# Editing a minibinder against an HTH asnC-type domain-containing protein

The target is an HTH asnC-type domain-containing protein.

Target sequence: MLDQKDHLLLKLLQDNSRISASEAGKELELSVPAASERIKKLLDGGYIKKFTVQLDSKKLGLDLTAFISVDSASSSHYKDIIVQSKKNNSVLECHSVTGEGSHLMKIRVQNSSKLESLLKEIQGWPGVVRTHTWVVLSTFKESIKLNIEMKD

Starting minibinder: MRRRRRRDEWMVLVYDRDGRRATLIFQDGNKMAEFHFQLSDDPEDLKKALKFLKDLPKDYGVDDVEIEDEDRRRRR

Predicted complex (target, then binder):
Amino acid sequence: MLDQKDHLLLKLLQDNSRISASEAGKELELSVPAASERIKKLLDGGYIKKFTVQLDSKKLGLDLTAFISVDSASSSHYKDIIVQSKKNNSVLECHSVTGEGSHLMKIRVQNSSKLESLLKEIQGWPGVVRTHTWVVLSTFKESIKLNIEMKD
Amino acid sequence: MRRRRRRDEWMVLVYDRDGRRATLIFQDGNKMAEFHFQLSDDPEDLKKALKFLKDLPKDYGVDDVEIEDEDRRRRR
């Protein structure tokens, strides 16, 4: 069970994952070894999945984001769709969802020509018969931060 | 790599005047790709949507896009 200092530490790390154990210790009123031990326990406990970076896709030439829903001929192909989505690096997310279609993917590519090439690949996956694509025109919010409520 | 267009490939643009929506449908044999567009009141997003509607047929190698409204399509 997470205590108040664990919640504050997770909040600090979500704002800046490069915060040092020294800086975290100062904020948490802990020694450096105590702050470092808490970070390690949060990693070992699976509360922190990994440390990574968030890149600006437009500055890197990945100007097109889209959501693709996939219709499969039967549920026997669902595992194949998942495996193929994990192999393709243009696919950022793949979800089994309620509603029409079997899976909803978030993808990011350079442009509409690359989107067409990606869709040809996806439609070649076993069982895929129809795709539905929503091309993102503008992104007004994109965040991975979780709202972690603190206990008193 | 050179993209090849087959004789059973076709593209249709279906629009809904009241909802200001358009769906571009590409058919390749028994496979179908639908692209769903909201024709936004925001001028910048509208320009982007219209650019995609212009660019996607070219990317698919389709020179001739059939245009239908939703009401006419239902009556068939």

All structures and outcomes here are computed predictions, and no binding has been measured.

## M32W

The first edit puts tryptophan in the binder's third strand. M32 rests against target R130, while its backbone hydrogen-bonds to target Q123, V129 and T131. The predicted binding call for M32W is a loss relative to the reference, meaning the best design so far, which remains the starting sequence.

W32 still touches R130 but loses the backbone bond to V129. The bulky ring probably disturbs the pairing between binder and target strands.

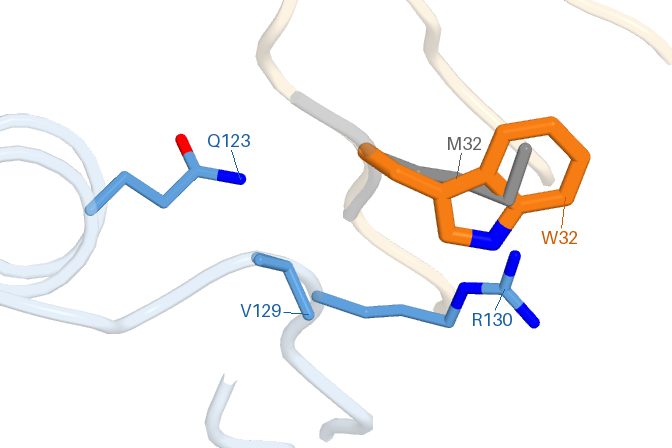
M32W beside target Q123, V129 and R130, with the old side chain gray, the new one orange and target residues blue. Throughout, dashed lines are the polar contacts of just the one model drawn; the text counts only contacts that most of the models share.

## D59E

In the binder's first helix, D59 lies against target S112, S113 and E116, hydrogen-bonding to S112 and the S113 backbone. The binder bearing D59E is predicted to engage the target about as tightly as the reference does, and the edit is not kept.

Glutamate touches the same residues without the hydrogen bonds, suggesting that those bonds contribute little.

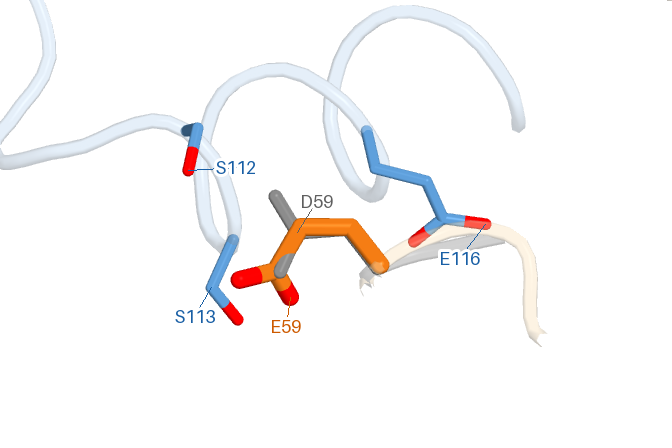
D59E with target S112, S113 and E116.

## M32Q/H36E/D59G

This variant edits binder M32 and D59 along with third-strand H36, which touches target H132 and W134 and hydrogen-bonds to H132. Binding is modelled for M32Q/H36E/D59G, which hurts it greatly, so the reference stands.

Q32 adds a hydrogen bond to target R130, and E36 one to W134. G59 only grazes the target, and binder F52 loses target L137. Glycine may loosen the helix, though the edits' effects cannot be separated here. Extra hydrogen bonds do not guarantee improvement.

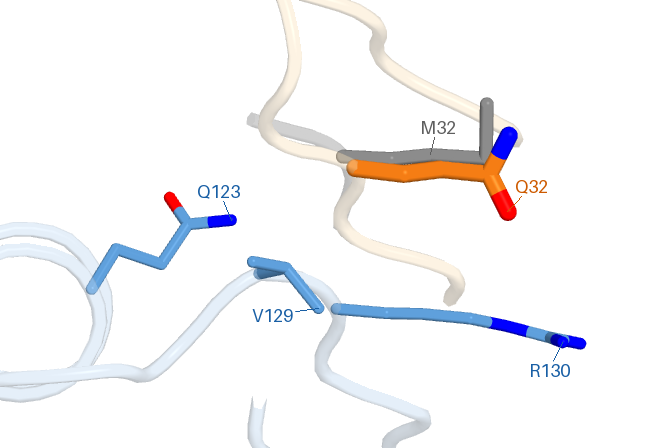
M32Q with target Q123, V129 and R130.

## F52L

Binder F52 projects from the helix onto target L64, S112, V135 and L137. Computed against the reference, the outcome of F52L is positive for binding, and this variant becomes the reference.

Leucine keeps only the V135 contact, so the contacts alone do not explain the gain. A smaller hydrophobic side chain may let the helix settle more comfortably.

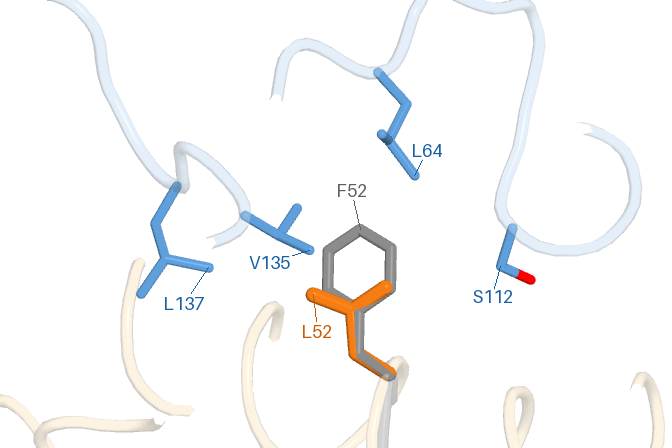
F52L with target L64, S112, V135 and L137.

## R4G

R4, in the binder's N-terminal loop, has no lasting contact with the target. R4G, compared with the reference, is predicted to roughly preserve affinity and is not adopted.

Glycine makes no stable contact either, as expected for a position outside the interface.

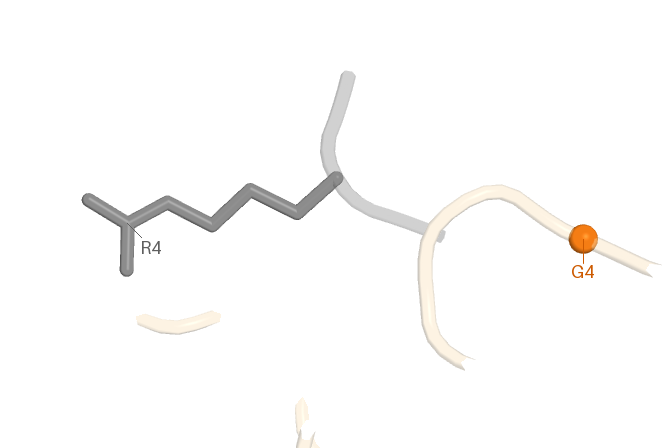
R4G, with the old binder laid onto the new pose and no target residue close enough to draw.

## H36R/K48N/D59N

Binder H36 sits against target H132 and W134, and D59 against target S112, S113 and E116. K48, in the binder's helix, touches target L137 and hydrogen-bonds to its backbone. The H36R/K48N/D59N variant is expected to lose a great deal of affinity and is discarded.

The binder cannot be placed reliably, so its new contacts are unknown. Both variants that replace H36 fare badly, which hints that histidine matters, but neither isolates it.

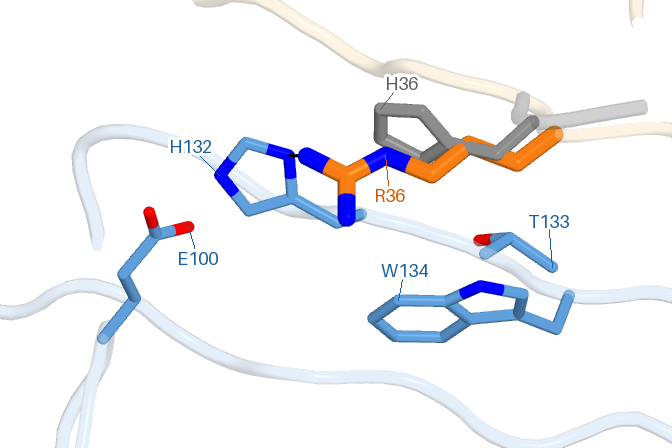
H36R with target E100, H132, T133 and W134.

## K31L

K31, in the binder's third strand, leans on target Q123 and hydrogen-bonds to the backbones of target Q123 and V128. The computed binding call for K31L is a loss, so lysine stays.

Leucine touches target V129 instead, and binder E34 stops packing against target H132. The likely cost is the lysine's amino group, which can donate hydrogen bonds to backbone carbonyls as a hydrocarbon cannot.

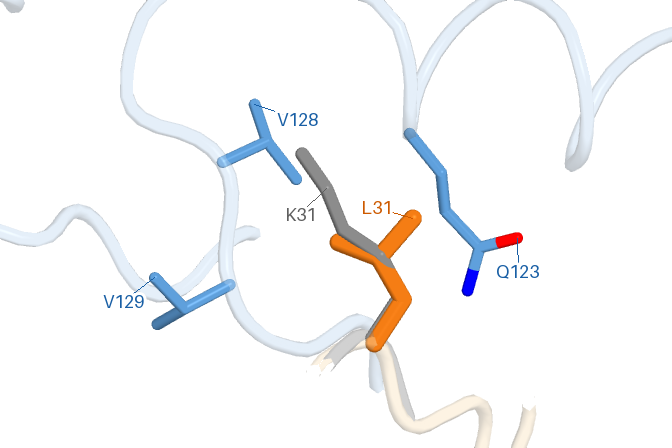
K31L with target Q123, V128 and V129.

## R2Q

R2, in the binder's N-terminal loop, only brushes target K120. The binder bearing R2Q is modelled to engage the target about as tightly as the reference, which is retained.

Glutamine finds no lasting partner, and removing a positive charge near K120 seems to matter little.

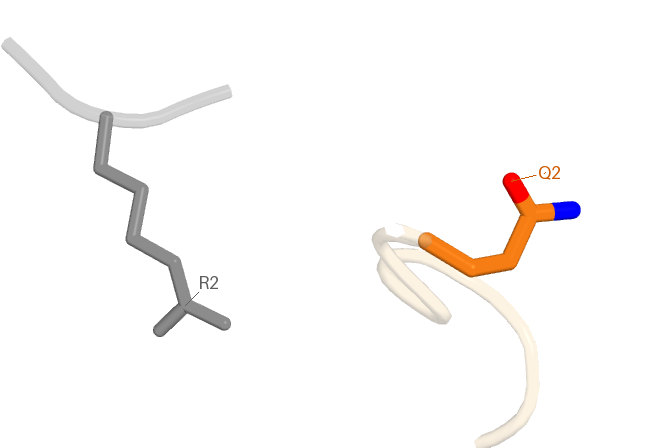
R2Q, with the old binder superimposed on the new pose and no target residue near enough to show.

## F35W

Binder F35, in the third strand, nestles against target L119 and T133. Binding is computed for F35W, which hurts it, and the edit is dropped.

Tryptophan additionally reaches target L115 and V135. However, binder D59 loses its packing against target S112, and binder K48 comes near the like-charged target K58. The larger ring may be nudging the helix out of place.

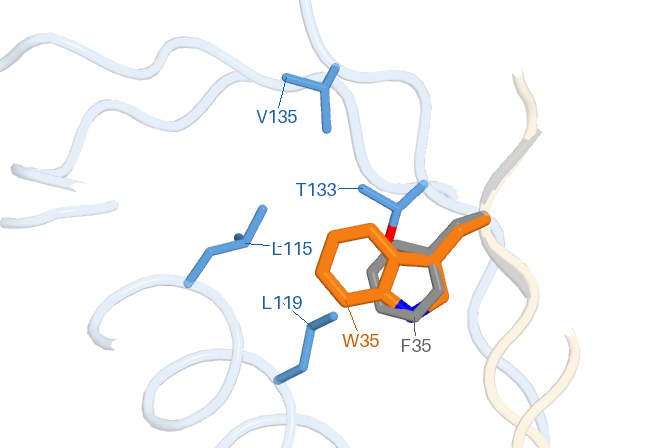
F35W with target L115, L119, T133 and V135.

## L56F

L56, in the binder's helix, makes only glancing contact with target S112. Computed against the reference, the outcome of L56F is negative for binding, so leucine remains.

Phenylalanine presses against target S112 and L115. As with F35W, added contact may reflect crowding in a space that is already adequately filled.

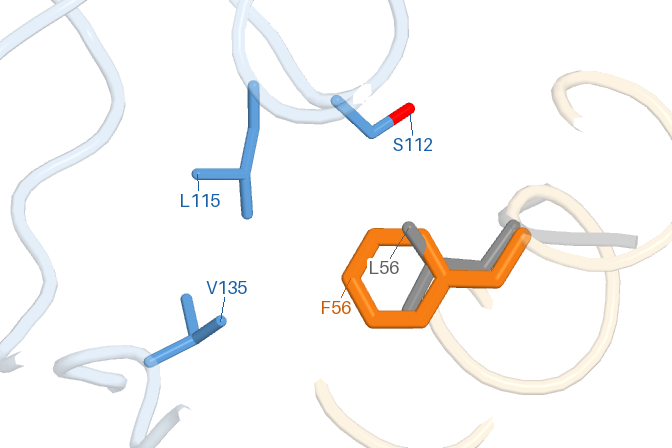
L56F with target S112, L115 and V135.

## K31E/D45P/L56M

Binder K31 bonds to the target backbone and L56 grazes target S112. D45, also in the binder's helix, touches target L137 and hydrogen-bonds to S138. K31E/D45P/L56M, compared with the reference, is predicted to reduce affinity sharply and is set aside.

No dependable bound arrangement emerges. Glutamate cannot donate lysine's hydrogen bonds, and proline cannot reproduce aspartate's side-chain bonding. Either could contribute, but no single edit can be blamed.

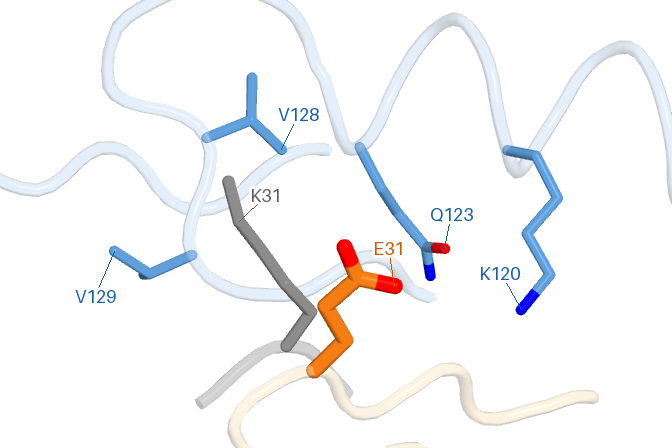
K31E with target K120, Q123, V128 and V129.

## E34I

E34, in the binder's third strand, forms a salt bridge with target R130 and a hydrogen bond with target H132, while its backbone pairs with target T131 and T133. The E34I variant is expected to gain affinity and becomes the reference, carrying F52L with it.

Isoleucine gives up the polar side-chain bonds, keeps the backbone pairing and lies against R130 and H132. Its β-branched shape favors strands, and it costs less to remove from water than a carboxylate. These advantages plausibly outweigh the salt bridge.

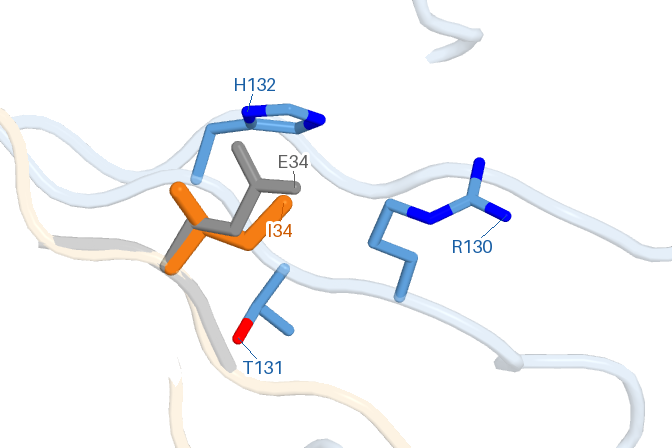
E34I with target R130, T131 and H132.

## F35L

This edit shrinks binder F35, which contacts target L119 and T133. The predicted binding call for F35L is a loss, and the reference is unchanged.

Leucine retains both partners, and binder L56 now rests on target S112. Since tryptophan also fares worse, phenylalanine seems to offer a suitable size and shape between the two.

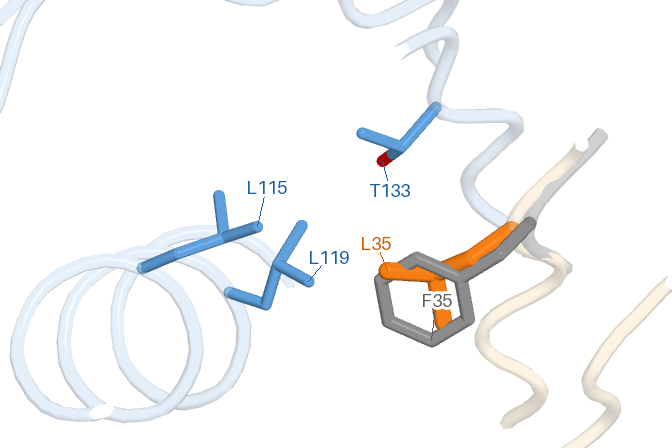
F35L with target L115, L119 and T133.

## M32Q

Binder M32, which lies along target R130, now becomes glutamine with no accompanying edits. The binder bearing M32Q is predicted to engage the target about as tightly as the reference does, so methionine stays.

Glutamine preserves the backbone bonds and trades packing on R130 for a hydrogen bond. Binder K31 loses its packing on target Q123 and its bond to target V128. These changes may offset each other.

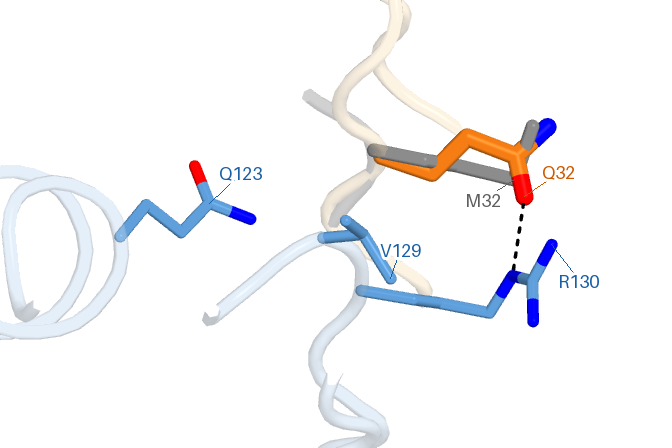
M32Q with target Q123, V129 and R130.

## R5P/A33Q/E68L

Binder A33, in the third strand, scarcely reaches target Q123 and T131. Neither R5 in the binder's N-terminal loop nor E68 in its fourth strand has a stable target contact. Binding is modelled for R5P/A33Q/E68L, which helps it, and all three edits join the reference.

Q33 settles against Q123, while P5 and L68 remain without steady partners. Binder K48 gains a hydrogen bond to target S138, and binder K31 loses its bond to target V128. A33Q offers the most direct explanation, but the other edits could act through the fold, so the credit belongs to the set.

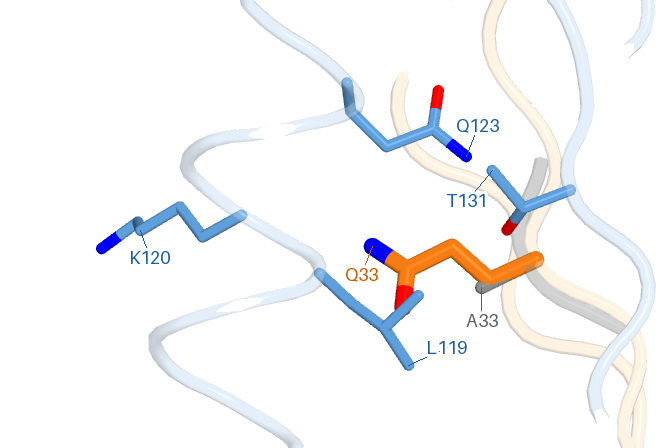
A33Q with target L119, K120, Q123 and T131.

## M32Q beside Q33

Binder M32 still touches target R130 but now has glutamine as its neighbor. Computed against this reference, the outcome of M32Q is essentially flat for binding, and the edit is not kept.

Q32 hydrogen-bonds to R130 and stays paired with target V129 and T131. Its backbone bond to target Q123 disappears, while binder D28 bonds to Q123 and binder K31 gains contact with target V128 and V129. Position 32 appears tolerant as long as the strand pairing survives.

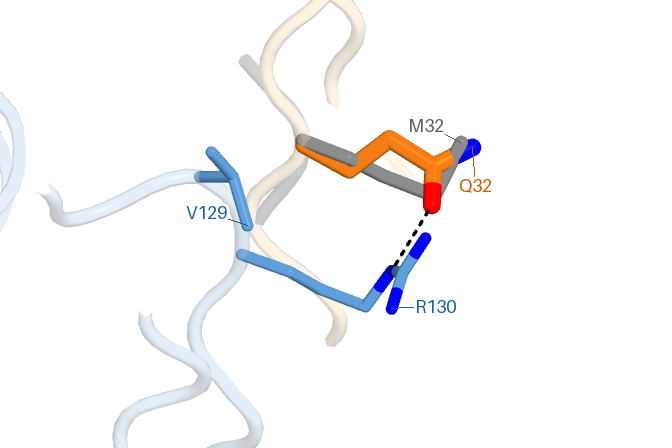
M32Q with target V129 and R130.

## K48M/L52F/D59E

All three edits fall in the binder's helix. K48 hydrogen-bonds to target L137 and S138, L52 touches target V135, and D59 meets target S112, S113 and E116. K48M/L52F/D59E, compared with the reference, is predicted to reduce affinity and is not adopted.

M48 touches L137 without the hydrogen bonds, F52 spreads onto target L64 and S112, and E59 keeps aspartate's contacts. Earlier, D59E alone changes little and leucine outperforms phenylalanine at 52, so the reversal is a likely contributor, perhaps along with K48M.

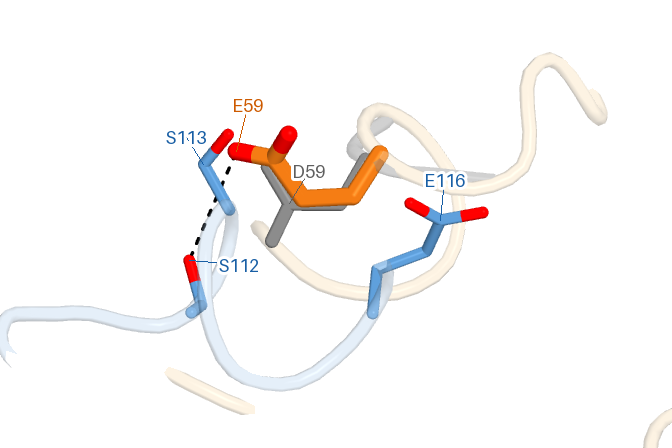
D59E with target S112, S113 and E116.

## R5P/A33Q/E34I/F52L/E68L

The best design overall carries these five edits. It is predicted to bind far better than the starting design, and its interface is modelled with confidence.

Final sequence: MRRRPRRDEWMVLVYDRDGRRATLIFQDGNKMQIFHFQLSDDPEDLKKALKLLKDLPKDYGVDDVEILDEDRRRRR

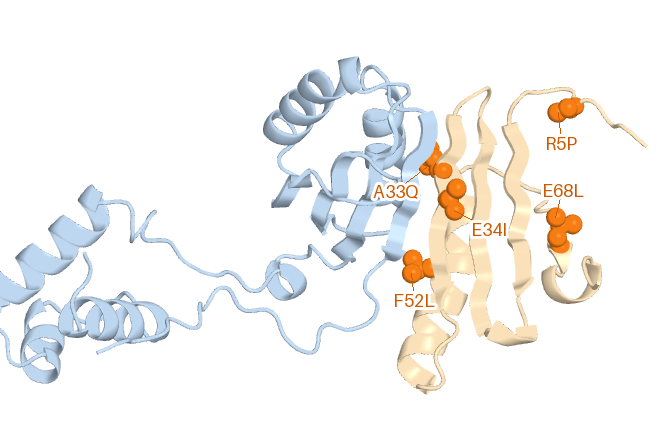
The whole final complex, with the target pale blue, the binder pale orange and side chains that differ from the start as orange spheres.

## What this target wants from a binder

The predictions favor a binder strand whose backbone, at positions 32, 34 and 36, pairs with target V129, T131 and T133. Along it, they favor lysine at 31 to bond with the target backbone, flexible methionine or glutamine at 32, hydrophobic isoleucine at 34 against target R130 and H132, and phenylalanine at 35 against target L119 and T133. Glutamine at 33 and histidine at 36 are supported only by combined edits.

On the binder's helix, the predictions favor leucine over phenylalanine at both 52 and 56, while 59 accepts aspartate or glutamate. Binder D45 and K48 make polar contacts around target L137 and S138 that seem worth keeping, though neither is tested alone. Loop positions 2 and 4 appear to matter little.

The predictions disfavor tryptophan at 32 or 35, leucine at 31 or 35, and added aromatic bulk on the helix face. They favor side chains that fit the available space and preserve the strand pairing, even when a larger residue would touch more of the target.